# Fitting a minibinder to the sheet of CyaY

An exposed β-sheet poses a chemical problem: a binder must cover its nonpolar groups without burying nearby charges unpaired. The site on the bacterial iron-sulfur cluster assembly protein CyaY lies mostly in strands, and mixes glycines, alanines, valines and a tryptophan with acidic and basic residues.

Target sequence: MNPSEFDSLADAMMERIARAVEESGADCDCEPKDAGVLELEFADGSRIVVNRHSAAREIWVAARSGGYHFRWNGSGWVDTRGGGELLAALSKLVSEQSNRAVVLR

Starting minibinder, 71 residues: QNLRETRRLLLRDENGRIYRFIAYEDDDGFPYLRREDEPPGTEYVVAMPGPNIVYVVYPDGSVEKFTRVDQ

The predicted pose of the binder on its target:
């Protein structure tokens, strides 16, 4: 994957994440931060940080439970440690930190 | 989890206070930071969106933003 392809796919996914969170009705605020970071802030003050990491060609998610890295496999963003697809994984993290079931589409 | 020290950093918090951190990577290349004044085993998950910005994510879910002072 060349850098231009990564940037395009990552931009699209970051925009999709922001929209999915806003449309989900989740009890959290999604706010863009410096350098293209998305920060989700929950009612209890906890946060999830989502950013791209261009050198690794990955999208990174840092949450209360730990760090998660996702890479494009040709059809989706998949956890580098054998986990699932990014939105499914993020749905679980958001559900945990909001204390309610949330599905991000 | 096997953490390898990669470098030492000076980071400034949003109030201007400077802290000494040690940077680590695990076997998968995931980065972590520990304050030098805290015991081994207190390595925190980080987000590094650019060369001079670091977010530290704590076990309680709180997040702190730092900027690098110098290299």
């Amino acid at each position: 994957m060349n850098p231009s392809e990564f940037d395009s796919l990552a931009d699209a996914m970051m925009e999709r994440i922001a929209r999915a969170v806003e449309e989900s009705g989740a009890d959290c605020d999604c706010e863009p931060k410096d350098a293209g970071v998305l920060e989700l802030e929950f009612a209890d003050g906890s946060r999830i940080v989502v950013n791209r990491h261009s050198a690794a060609r990955e999208i990174w998610v840092a949450a209360r439970s730990g760090g998660y890295h996702f890479r494009w496999n040709g059809s989706g963003w998949v956890d580098t440690r054998g986990g699932g697809e990014l939105l499914a994984a993020l749905s679980k993290l958001v559900s945990e930190q909001s204390n309610r079931a949330v599905v991000l589409r | 989890q096997n953490l390898r020290e990669t470098r030492r950093l000076l980071l400034r918090d949003e109030n201007g206070r400077i802290y000494r951190f040690i940077a680590y990577e695990d076997d998968d290349g995931f980065p972590y930071l520990r304050r030098e004044d805290e015991p081994p085993g207190t390595e925190y998950v980080v987000a590094m969106p650019g060369p001079n910005i670091v977010y530290v994510v704590y076990p309680d879910g709180s997040v702190e933003k730092f900027t690098r002072v110098d290299q």

All structures here, and every judgment of how a change affects binding, are computed rather than measured.

At the start, binder F30 and P31 lie against target H69 and W60, respectively, while binder D26 and D28 form salt bridges with target R81. A binder loop carrying V45, A47 and P49 crosses the sheet, and the fourth and fifth binder strands add packing and polar contacts. Each trial alters the parent, meaning the best design so far. Changes always refer to binder residues.

## Trial 1: V57A

V57, in the binder's fourth strand, rests on target A62 and A63. If you shorten it to alanine, predicted binding goes down. A57 hardly reaches either residue, which suggests that valine's two methyl groups fill space the small target side chains leave open. The starting design remains the parent.

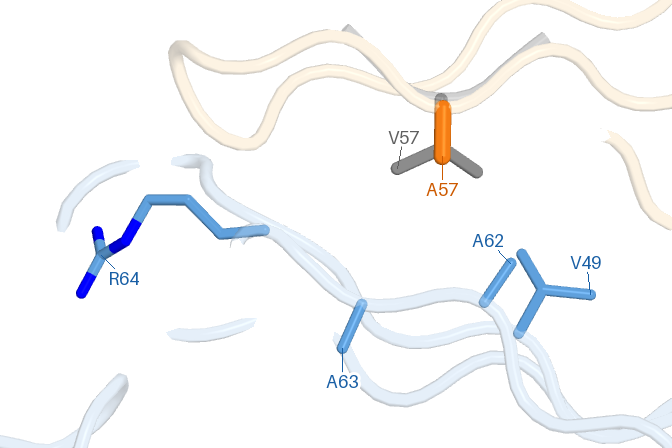
V57A beside target V49, A62, A63 and R64, with the old side chain gray, the new one orange and the target residues blue. Only one of the repeated predictions is pictured each time, with dashes for its possible hydrogen bonds; the text goes by what most predictions agree on, which may be fewer bonds.

## Trial 2: F30L, Y32H and V46P

F30, in the binder's third strand, covers target G67, Y68, H69 and R81. Binder Y32 only grazes target R81, as binder V46 does target W60 and A62. Per the model, these changes probably lower affinity sharply, and they are dropped.

L30 keeps only target H69 and R81, H32 has no steady partner, and P46 remains marginal. Binder D26 also loses its salt bridge. Reduced packing and the lost charge pair may both contribute, but no single change can be blamed.

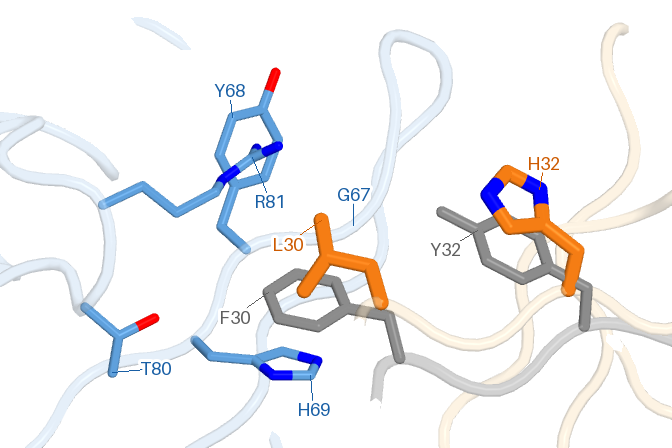
F30L and Y32H with target G67, Y68, H69 and R81.

## Trial 3: F30Y and V57Y

Tyrosine replaces both F30, over target G67 to H69 and R81, and V57, over target A62 and A63. In this variant, the predicted association is about as strong as in the parent, which is retained.

Y30 gives up target G67 but hydrogen-bonds to target T80. Y57 extends its packing to target R47 and R64 and hydrogen-bonds to their backbones. Binder M48 gains target W60, while binder A47 loses target V49. Gains and losses may cancel, especially since new hydrogen bonds must replace those made with water.

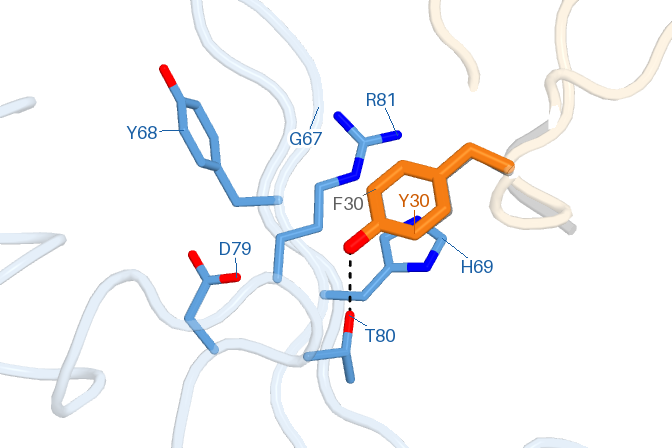
F30Y with target G67, Y68, H69, T80 and R81.

## Trial 4: G61S and V63A

In the binder's fifth strand, G61 shares a backbone-to-backbone hydrogen bond with target R47, and V63 lies against target R47 and V49. The G61S/V63A variant is expected to lose much of its affinity, so the parent stands.

The variant cannot be placed reliably on the target, leaving its contacts unknown. Serine might disturb a backbone shape that suits glycine, or alanine might cover too little of target V49.

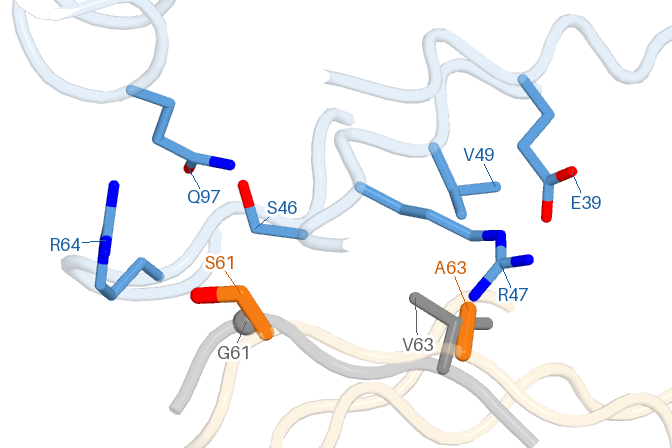
G61S and V63A with target S46, R47 and V49.

## Trial 5: Y32Q, G61E and V63N

Polar side chains replace G61 and V63, the partners of target R47, while glutamine replaces Y32 at the fringe of target R81. Assessed against the target, this variant shows a large predicted loss in affinity and is set aside.

No dependable binding arrangement emerges. Glutamate adds bulk and charge where there was no side chain, and asparagine is a poor match for nonpolar target V49, but both explanations remain conjecture.

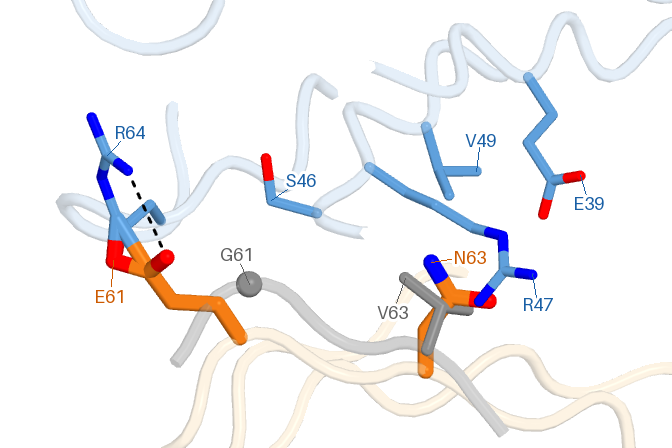
G61E and V63N with target E39, R47, V49 and R64.

## Trial 6: P49I

P49, in the binder loop, sits against target A35 and V37. The prediction flags P49I as probably far looser than the parent, so proline stays.

I49 finds no stable contact, and the loop shifts. Binder V45 and A47 lose their packing, while binder V46 meets target G66 and binder M48 meets target V49 and N51. Proline's ring restricts the backbone, and probably holds the loop in a shape that a nonpolar side chain alone cannot maintain.

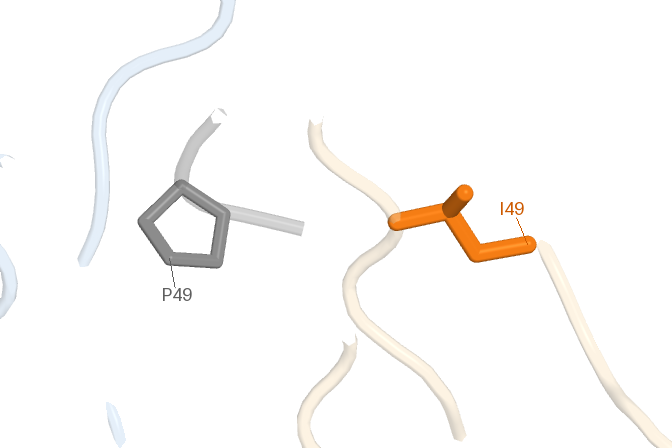
P49I, with the old binder laid onto the new pose.

## Trial 7: V45K and P49R

Two basic residues enter the loop, replacing V45, which touches target A62 and G66, and P49, which touches target A35 and V37. If you make both changes, predicted binding falls steeply, and neither is kept.

The model finds no convincing placement for this binder. Losing the proline may be enough, as in trial 6, and long charged side chains are also unlikely partners for these small nonpolar residues.

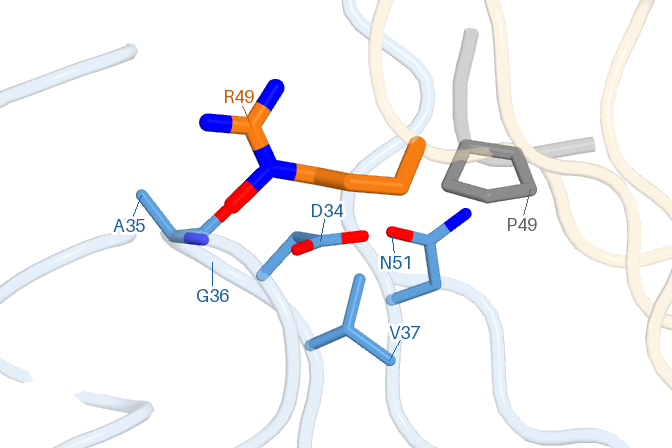
P49R with target D34, A35, V37 and N51.

## Trial 8: F30M

Methionine replaces the ring of F30, which spans target G67, Y68, H69 and R81. Per the model, F30M probably lowers affinity, and the parent is unchanged. M30 touches the same residues, so the contacts do not explain the loss. One possibility is that a flexible methionine pays more entropy to settle in place.

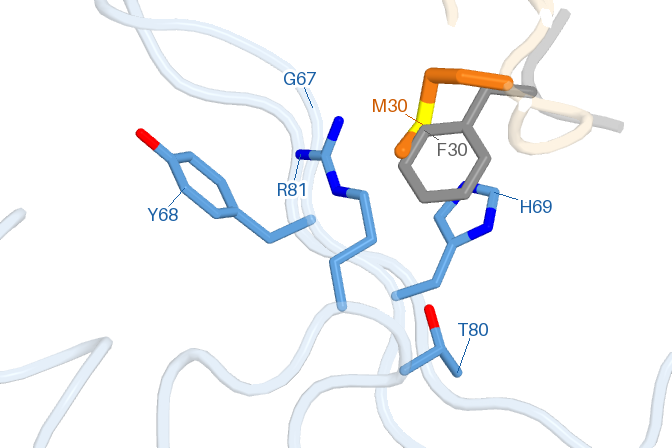
F30M with target G67, Y68, H69 and R81.

## Trial 9: F30I and M48Q

Isoleucine replaces F30 on that same patch, and glutamine replaces loop residue M48, which only brushes target N51 and H53. In this variant, the predicted association is stronger than in the parent, and it becomes the new parent.

I30 covers just target G67 and H69, while Q48 makes a backbone hydrogen bond to target N51. That bond may anchor the loop, and β-branched isoleucine generally suits a strand. The trial does not separate their contributions.

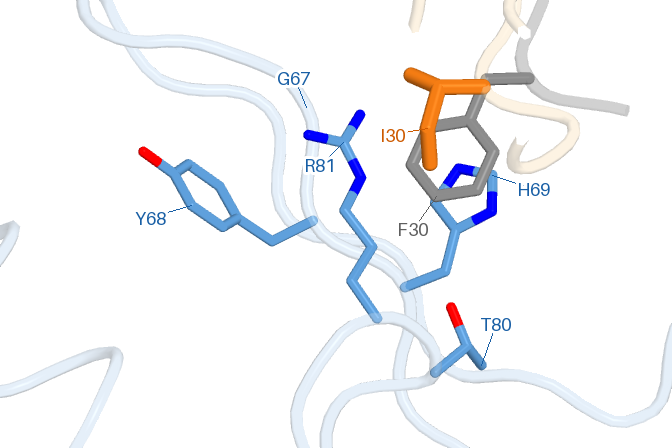
F30I with target G67, Y68, H69 and R81.

## Trial 10: V45P

V45, in the binder loop, leans on target A62 and G66. The V45P variant is predicted to gain affinity, and is carried forward.

P45 itself keeps only target G66, but binder Q48 now packs against target W60 and binder V57 reaches target R64. The benefit is probably indirect, with proline setting the backbone so that other residues fit better.

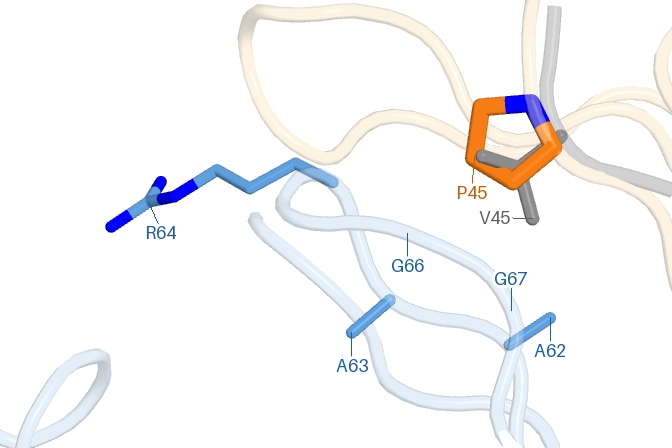
V45P with target A62, R64 and G66.

## Trial 11: Y32F, P45L and I53L

P45 rests on target G66. Binder Y32 skims target G66 and G67, and I53, in the binder's fourth strand, skims target A35. The computed result for the triple variant is a large loss in affinity, so the parent stays.

L45 spreads over target A62, G66 and G67, F32 has no lasting contact, and L53 stays peripheral. Binder Y55 gains target V49, but binder Q48 leaves target W60 and binder V57 leaves target A62 and A63. This fits a shaping role for P45, although the other changes may share responsibility.

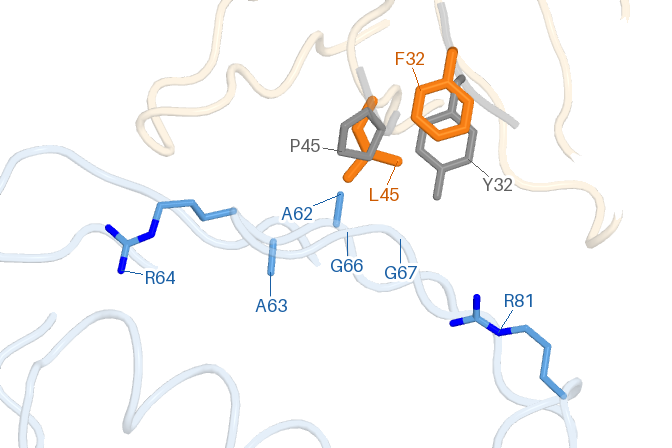
P45L and Y32F with target A62, G66, G67 and R81.

## Trial 12: P59Q, K65R and D70P

In the parent, loop residue P59 scarcely reaches target R64, fifth-strand K65 scarcely reaches target D34, and D70, near the binder's end, has no steady contact. The prediction marks this combination as probably tighter, and all three changes pass into the parent.

R65 forms a salt bridge with target D34, which also gains a hydrogen bond from binder Y55 and packing from binder I53. Binder P49 and V57 lose contact with target N51 and R64, respectively. Q59 stays marginal and P70 unengaged, so arginine's broad charged group is a plausible source of the gain, though it is not tested alone.

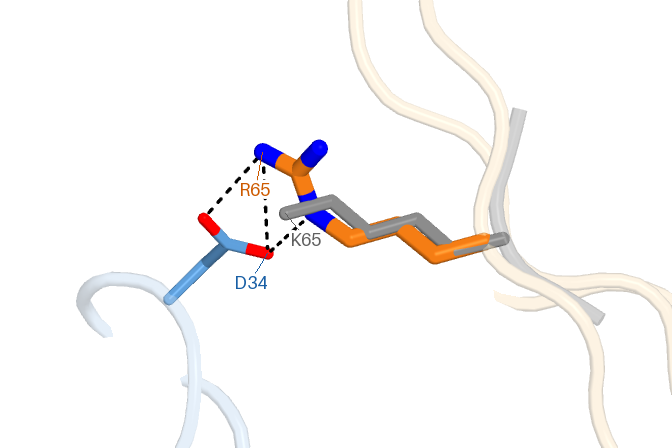
K65R with target D34.

## Trial 13: I30S, P31F and Q48L

Binder I30 covers target G67 and H69, binder P31 covers target W60 and H69, and binder Q48 engages target N51 and W60. If you make these three changes, predicted binding drops greatly, and the parent is kept.

L48 preserves both the packing and the backbone hydrogen bond. S30 makes only glancing contact, however, and F31 loses target H69, so poorer packing by the third strand is the likelier cause.

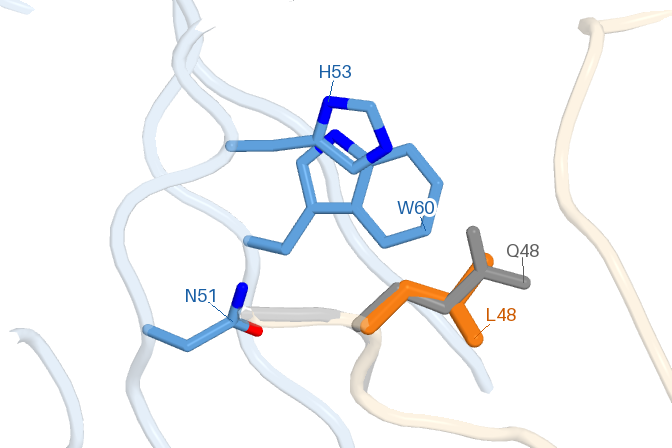
Q48L with target N51, H53 and W60.

## Trial 14: P31I and G61D

P31 lies against the rings of target W60 and H69, and G61 bonds to the backbone of target R47. Per the model, this pair probably lowers affinity severely, and it is discarded.

The bound arrangement is too uncertain to interpret. Proline and glycine both have unusual backbone preferences, so replacing either could distort the binder. Every variant tried at position 61 fares badly, though each also carries another change.

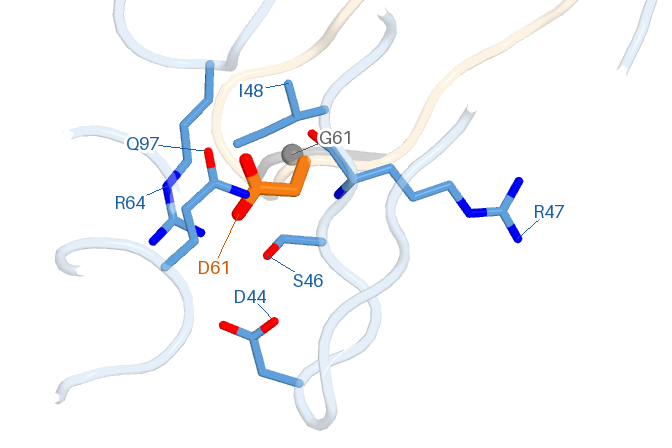
G61D, laid onto the earlier design's pose, with target D44, S46, R47 and R64.

## Trial 15: D26E and Y58T

D26, in the binder's second strand, pairs with target R81, while fourth-strand Y58 just brushes target R64. In this variant, the modelled association is much weaker than in the parent, which is retained.

E26 keeps the salt bridge and T58 remains peripheral. Binder I30 gains target R81 and binder Y32 hydrogen-bonds to the backbone of target G67, while binder P31 loses target H69. These shifts do not readily explain so large a loss.

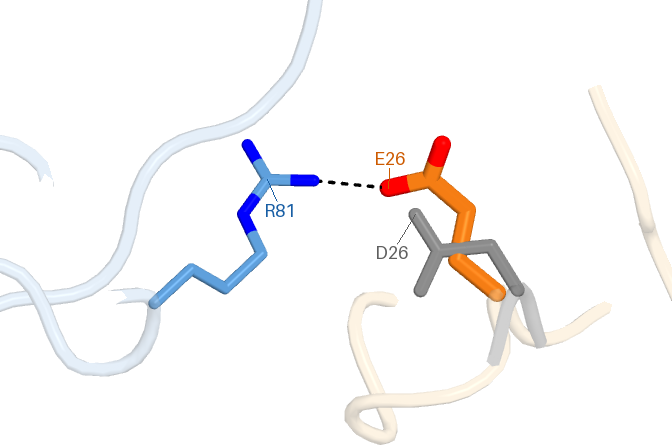
D26E with target R81.

## Trial 16: Y32H and V46Y

Binder Y32 lightly touches target G66, G67 and R81, as binder V46 does target W60 and A62. The Y32H/V46Y variant is expected to lose a great deal of affinity, and is not adopted.

There is no trustworthy complex to inspect. Tyrosine may crowd the loop, or Y32 may support the binder's own fold, since all variants replacing it do poorly. Neither idea is tested in isolation.

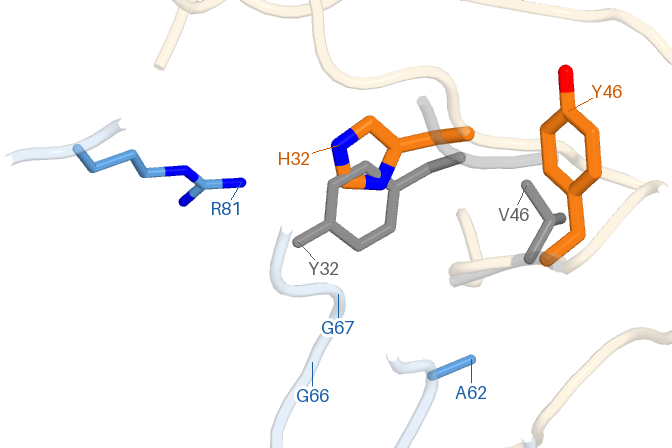
V46Y and Y32H with target A62, G66, G67 and R81.

## The resulting design

The best design is the one from trial 12. It carries F30I, V45P, M48Q, P59Q, K65R and D70P, and is predicted to bind far better than the start, with a confidently modelled interface.

Final sequence: QNLRETRRLLLRDENGRIYRFIAYEDDDGIPYLRREDEPPGTEYPVAQPGPNIVYVVYQDGSVERFTRVPQ

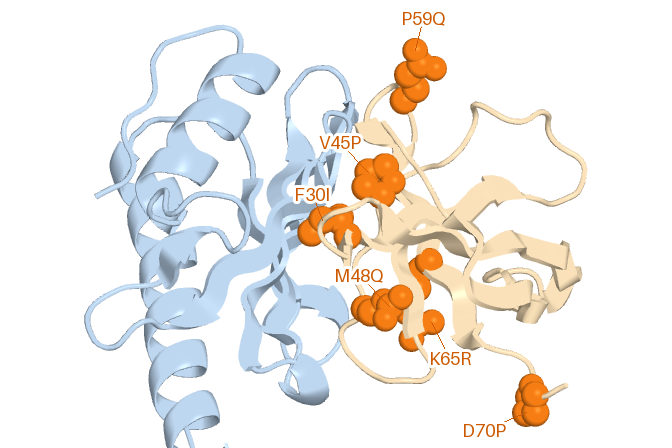
The final complex, with the target pale blue, the binder pale orange and side chains that differ from the start shown as orange spheres.

## What CyaY asks of a binder

The predictions favor compact nonpolar side chains across the sheet: binder I30 and P31 over target G67, H69 and W60, binder V57 over target A62 and A63, and binder V63 over target R47 and V49. Alanine appears too small at binder position 57, although tyrosine is tolerated alongside F30Y.

In the binder loop, they favor proline at both 45 and 49, each preference supported by a single change. Between these, binder A47 covers target V49 and N51, and binder Q48 contacts target W60 and makes a backbone hydrogen bond to target N51.

Around this packing, the favored design matches the target's polar groups. Acidic binder D26 and D28 meet target R81, binder R65 and Y55 meet target D34, and binder G61 pairs with the backbone of target R47.

The predictions argue against methionine at binder position 30 and against removing the loop prolines. Combined changes also caution against replacing binder P31, Y32 or G61, or placing small or polar side chains such as serine at 30 and alanine or asparagine at 63. Overall, they favor a well-held backbone and close fit over simply reaching more of the target.